Substitutions in a minibinder against the RimP N-terminal domain

The target was a ribosome maturation factor RimP N-terminal domain-containing protein from an Armatimonadota bacterium, and the binder was an 88-residue minibinder. Every structure and effect described here was predicted, and none was measured.

Target sequence: MKQRRRLLHQRLEELAKVAKRICPEAEISFDLNRVEEIDAWLQVIVPDGKEEEVHDALRPLSEDIHQRDNLWIGLRILERSEVKDFELAGKERGG

Starting design: MVRLDLPNVRVERNPDGRPAVRLRIIERGGVILFAVRYVVGGVVTDAIPLPAESVLRKLDRLAKYASPSELREIEEAKAAIREAAASQ

In the starting model, the binder's third strand paired with a target strand through backbone hydrogen bonds from Val44 and Asp46 to target Leu75. The following loop, with binder Arg28 and Leu33, lay against the target's helical surface around Glu82 and Phe86. The binder's first helix presented arginines and lysines to target Glu51, Glu52, Asp56 and Glu82. Each variant was made from the working design, the highest ranked up to that point, and compared with it.

1. V43D+L50H changed binder Val43, which rested against target Arg59 and Leu75, and binder Leu50, which touched target Glu82. The variant ranked far lower and could not be placed reliably on the target. Both substitutions made a nonpolar contact polar, and either could have been responsible.

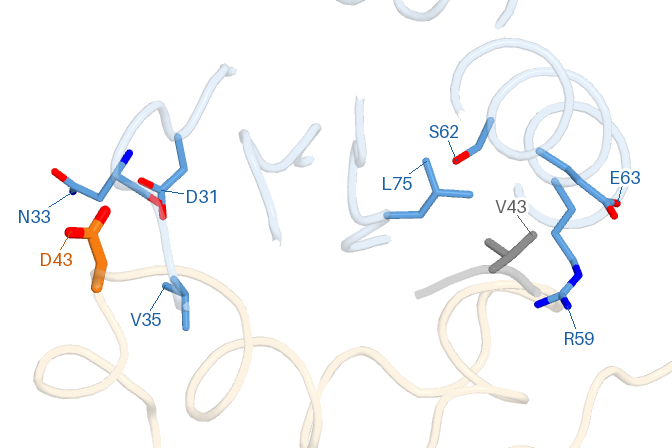
V43D near target Arg59, Glu63 and Leu75, overlaid on the earlier pose, with the old side chain gray, the new one orange and target residues blue. Each close-up shows one of several predicted models, with close polar atoms joined by dashes; some don't hold up in repeat predictions, and the text doesn't count them.

2. V43I added a methylene group to the same binder valine, beside target Arg59 and Leu75. Predicted affinity fell. Ile43 kept Arg59 but touched target Glu63 instead of Leu75, and binder Leu33 and Ile48 lost contact with target Phe86 and Val83, respectively. The site may fit valine closely enough that extra bulk shifts the binder.

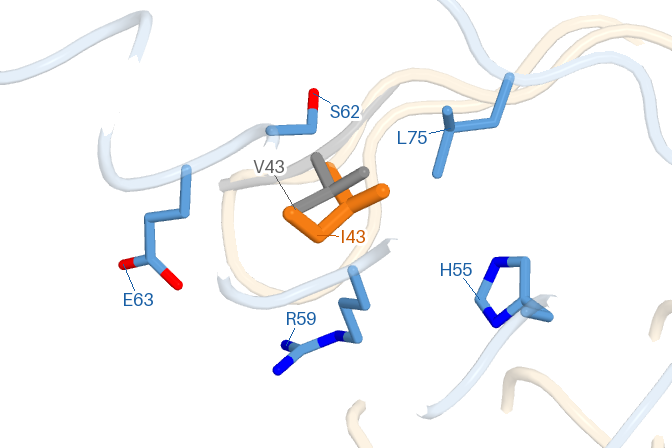
V43I with target Arg59, Glu63 and Leu75.

3. L50E replaced the binder leucine lying against target Glu82. The calculation strongly disfavored it and found no dependable binding arrangement. The loop may need a hydrophobic side chain here, and a carboxylate beside Glu82 could have added repulsion.

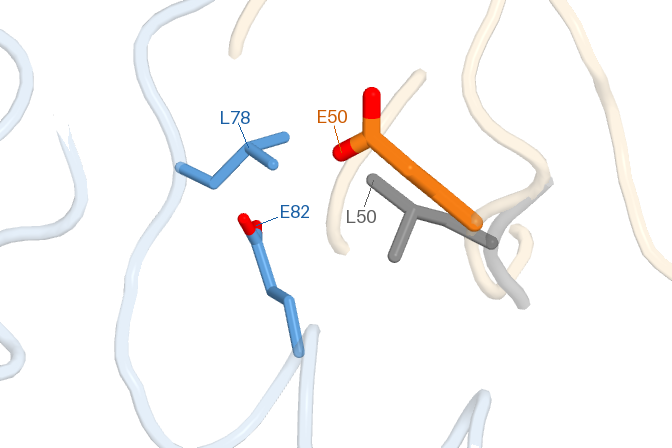
L50E overlaid on the earlier pose, near target Leu78 and Glu82.

4. P19L+V44A altered binder Pro19, a loop residue with no consistent target contact, and Val44, which met target Ile38, Trp41 and Trp72. The pair was predicted to bind more tightly and became the working design. Leu19 still made no regular contact, while Ala44 retained the same neighbors and the backbone pairing with target Leu75. A smaller side chain might let the strands settle together, but the contacts did not explain the gain or show which substitution supplied it.

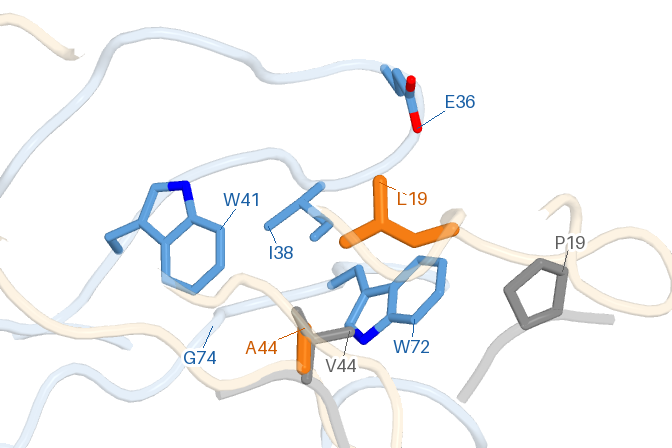
V44A, made together with P19L, with target Ile38, Trp41 and Trp72.

5. R28I+A44V changed binder Arg28, which hydrogen-bonded to the backbone of target Phe86 and lay along Phe86, Ala89 and Gly90. It also restored valine beside target Ile38, Trp41 and Trp72. The modelled interaction got weaker. Val44 made the same contacts as alanine, but Ile28 lost Gly90 and the hydrogen bond, which its side chain cannot form. Binder Arg57 also lost its salt bridge to target Glu82. Losing the arginine at 28 was a plausible cause, though the valine may have contributed.

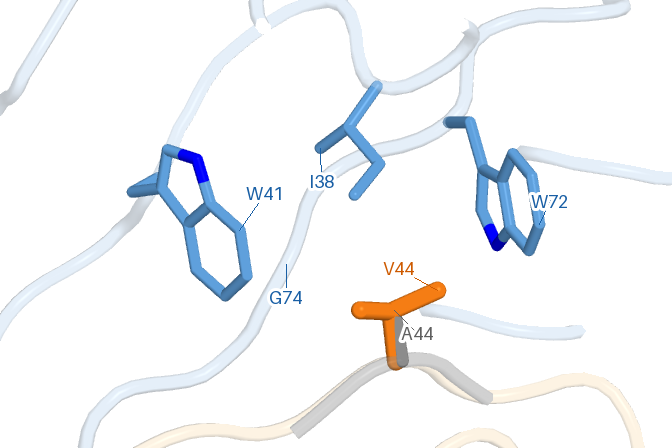
A44V with target Ile38, Trp41 and Trp72.

6. V40P+L50N changed binder Val40, whose backbone hydrogen-bonded to target Arg59, and Leu50, next to target Glu82. Predicted affinity dropped sharply, and the binder's position became uncertain. Proline can distort a strand, and asparagine gives up leucine's hydrophobic surface, so both were possible causes.

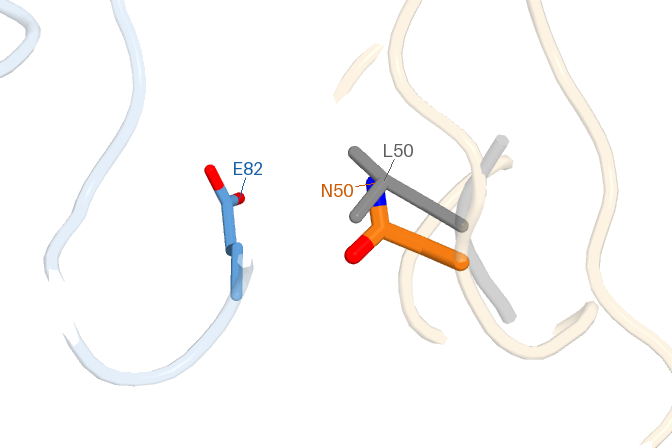
L50N overlaid on the earlier pose, beside target Glu82.

7. P49V replaced the binder proline that sat against target Phe86. This variant ranked much lower, with no trustworthy model of the complex. Valine is similarly nonpolar, so the missing feature was probably proline's ring, which restrains the backbone and stacks well on aromatic side chains.

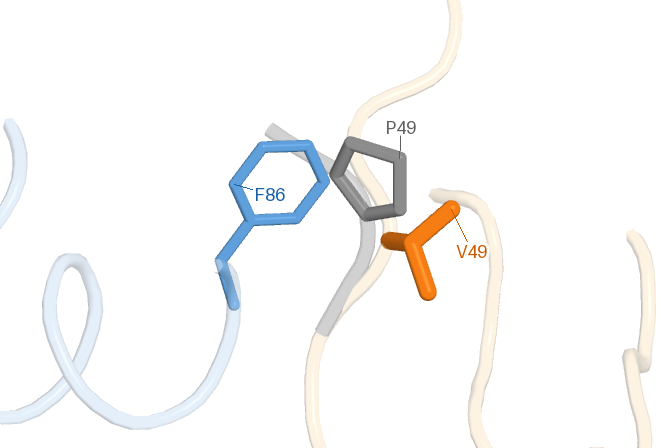
P49V beside target Phe86.

8. G29Y put an aromatic ring on binder Gly29, a loop residue that only grazed target Ala89, Glu92 and Arg93. It was predicted to bind far more weakly. Tyr29 made only glancing contacts, while neighboring Arg28 lost its hydrogen bond to target Phe86 and its contacts with Ala89 and Gly90. Glycine may permit a turn that holds the arginine in place.

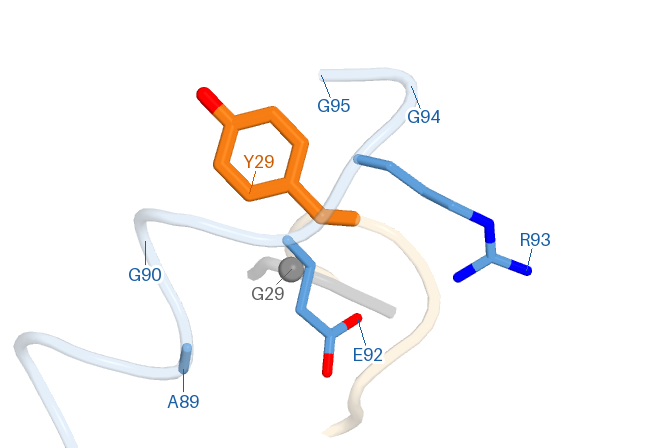
G29Y with target Ala89, Gly90, Glu92 and Arg93.

9. L33I+R61A changed binder Leu33, which touched target Phe86, and Arg61, which formed a salt bridge with target Glu51 and leaned on Glu52. The combination was heavily disfavored, and no reliable placement emerged. Alanine removed a positive charge facing an acidic patch, while isoleucine changed the shape offered to Phe86. Their effects could not be separated.

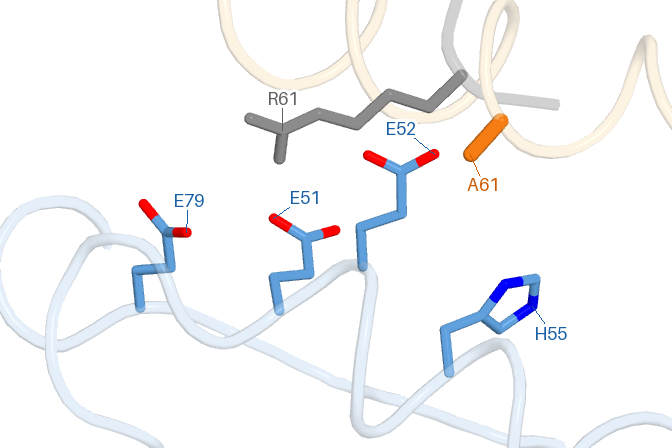
R61A with target Glu51 and Glu52.

10. G29K+D46E revisited binder Gly29, near target Ala89, Glu92 and Arg93. It also lengthened Asp46, which touched target Trp41, paired with the Leu75 backbone and formed a salt bridge with Arg76. The variant ranked lower. Glu46 preserved those interactions and Lys29 gained a salt bridge to target Glu92, but binder Arg28 lost its hydrogen bond and Leu33 left target Phe86. As with tyrosine, a side chain at 29 may have displaced Arg28, although a cost from D46E remained possible.

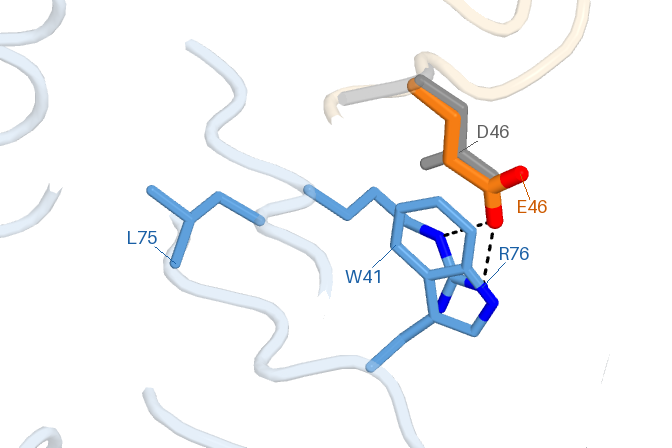
D46E with target Trp41, Leu75 and Arg76.

11. R37Q+K64L replaced binder Arg37, which lay against target Trp41, and Lys64, which formed salt bridges with target Glu52 and Asp56. The modelled interaction got much weaker, and its geometry was unresolved. Glutamine cannot match arginine's cation–π attraction to tryptophan, and leucine cannot form salt bridges. Either loss might have mattered.

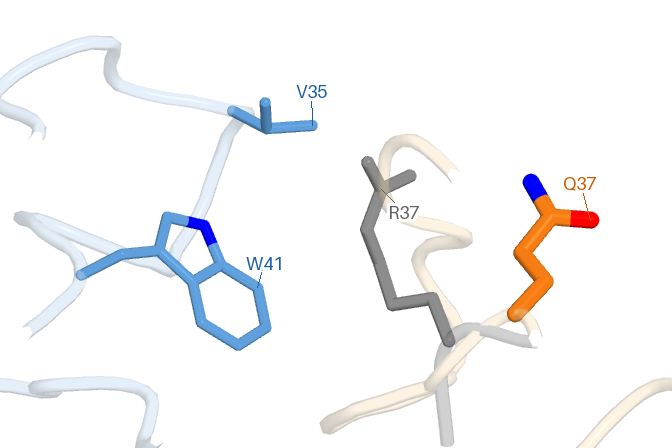
R37Q with target Val35 and Trp41.

12. P51K changed binder Pro51, a loop residue that made no lasting contact with the target. Predicted affinity rose, and the substitution joined P19L+V44A in the working design. Lys51 reached target Asp85 and formed a salt bridge, with no other contacts lost. The gain likely came from putting an unused position to work against a nearby acidic residue.

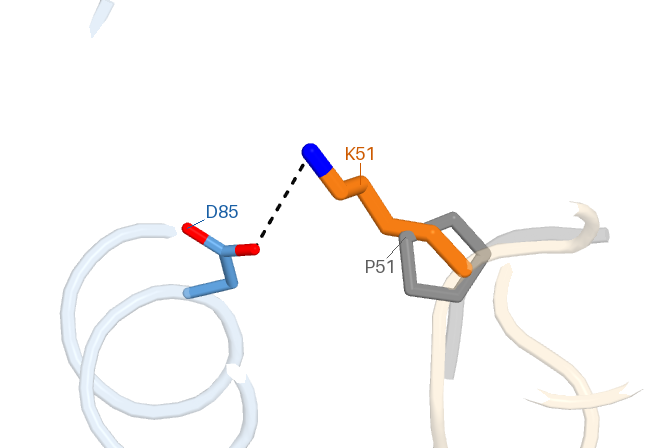
P51K beside target Asp85.

13. P49I placed a larger hydrophobic residue where binder Pro49 met target Phe86. The variant was predicted to bind much more weakly. Ile49 still touched Phe86, and binder Ile48 and Leu50 gained contacts with target Arg76 and Leu78, respectively. However, binder Arg28 lost its hydrogen bond and its contact with target Ala89, and binder Thr45 left target His55. Together with P49V, this suggested that proline sets the loop's shape and so positions other parts of the interface.

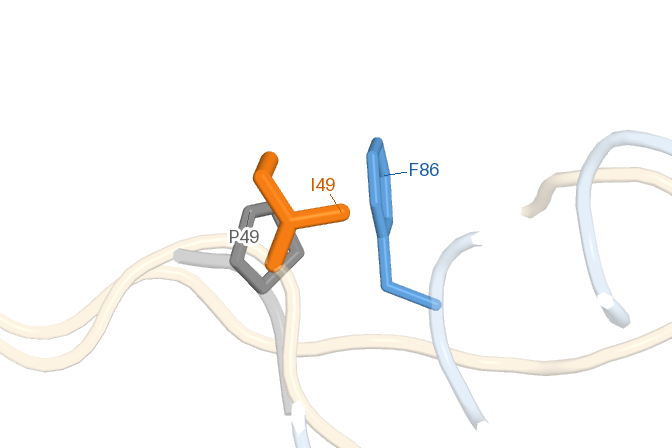
P49I beside target Phe86.

14. R28M+L33V changed binder Arg28, with its hydrogen bond to target Phe86 and contacts with Ala89 and Gly90, and Leu33, which now only brushed target Phe86 and Ala89. The pair ranked far lower. Met28 retained only a nonpolar contact with Phe86, and Val33 had no consistent target partner. Both changes thinned the binder's coverage of this helix, and both may have contributed.

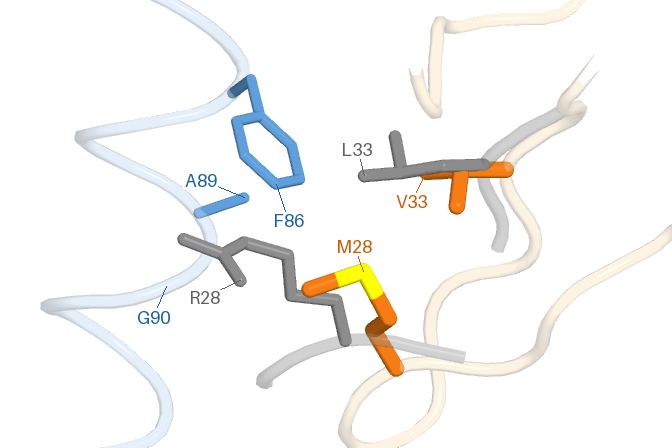
R28M+L33V with target Phe86, Ala89 and Gly90.

15. L33S changed binder Leu33 alone, at its light contact with target Phe86 and Ala89. The calculation disfavored it. Ser33 did not regularly reach the target, and binder Arg28 lost its hydrogen bond along with its contacts to target Phe86 and Ala89. Leucine therefore seemed to act partly as a support for the arginine, which would explain why a marginal contact mattered.

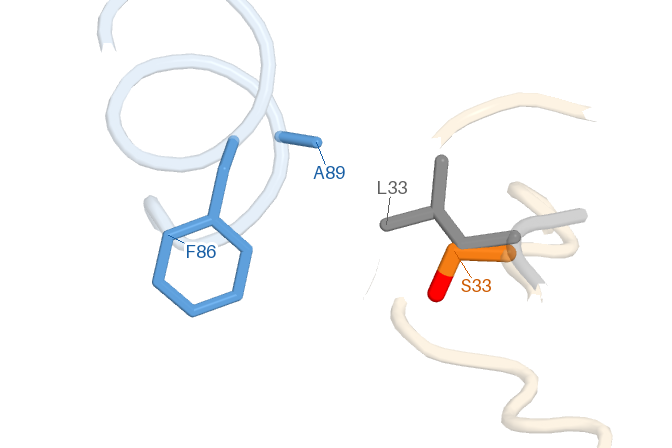
L33S with target Phe86 and Ala89.

16. L50K put a positive charge in place of binder Leu50, next to target Glu82. Predicted affinity fell steeply, and the model gave no credible docked arrangement. Charge complementarity was evidently not enough. Every polar or charged replacement here had fared badly, including both signs of charge tested alone, which pointed to a need for leucine's hydrophobic bulk, perhaps to organize the binder's own loop.

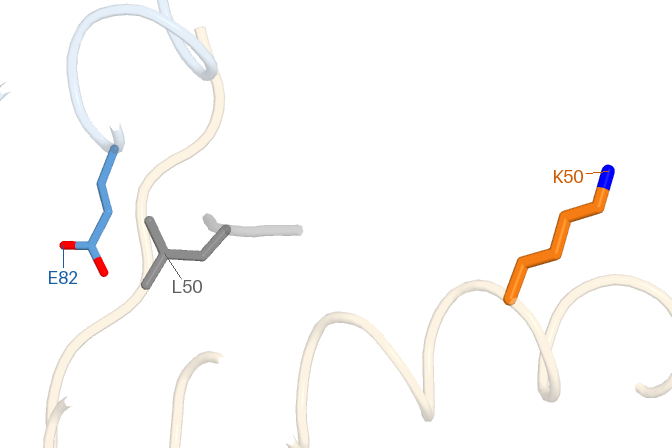
L50K overlaid on the earlier pose, beside target Glu82.

17. K58H replaced binder Lys58, which formed salt bridges with target Glu51 and Glu82 and hydrogen-bonded to the backbone of target Ile77. The modelled interaction weakened. His58 touched both glutamates and hydrogen-bonded to Glu82, but the salt bridges and the Ile77 bond disappeared, as did binder Arg28's hydrogen bond. Histidine, shorter and mostly neutral, probably could not link these groups as lysine did.

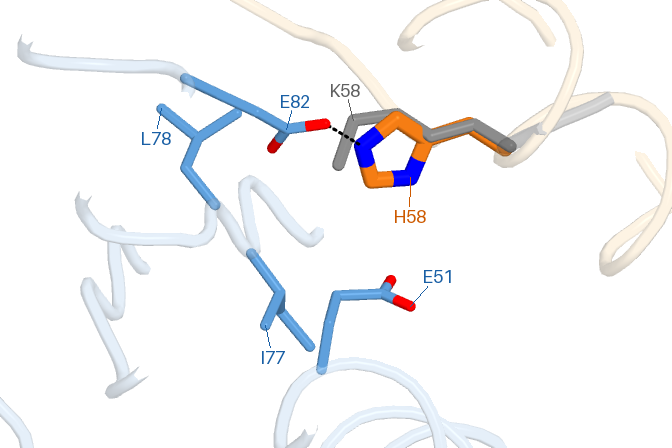
K58H with target Glu51, Ile77 and Glu82.

The best design overall was variant 12, carrying P19L+V44A+P51K. It ranked far higher than the starting design, and its interface was predicted with confidence.

Final design: MVRLDLPNVRVERNPDGRLAVRLRIIERGGVILFAVRYVVGGVATDAIPLKAESVLRKLDRLAKYASPSELREIEEAKAAIREAAASQ

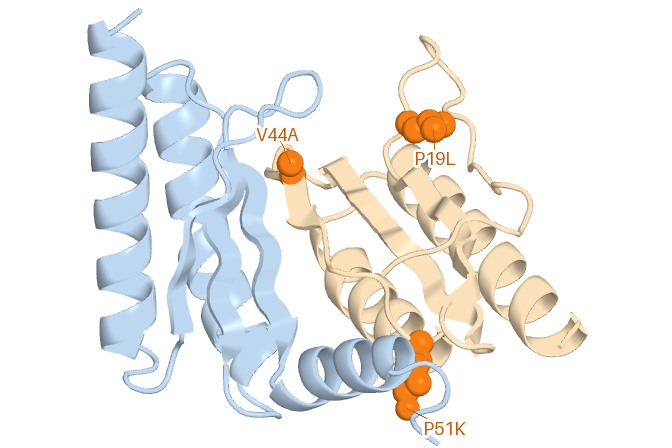
The final complex, with the target pale blue, the binder pale orange and the side chains that differ from the start as orange spheres.

Against this target, the predictions favor a binder strand paired with target Leu75 through positions 44 and 46, with valine at 43 and an acidic residue at 46 facing target Arg76. Alanine at 44 was favored together with Leu19, though neither was tested alone. Around target Phe86, the calculations favor a hydrogen-bonding Arg28, a flexible Gly29, a supporting Leu33 and a rigid Pro49, with hydrophobic Ile48 and Leu50 on either side of the proline.

The target's acidic surface favors long, positively charged binder side chains: Lys51 for target Asp85, and Lys58 for target Glu51 and Glu82. Binder Arg61 and Lys64 add salt bridges and Arg37 covers target Trp41, though these were changed only in pairs. The predictions argue against extra bulk at binder position 43, side chains at 29, branched replacements for Pro49 and polar residues at 50. A new charge was favored where it used an idle position and left the existing contacts intact.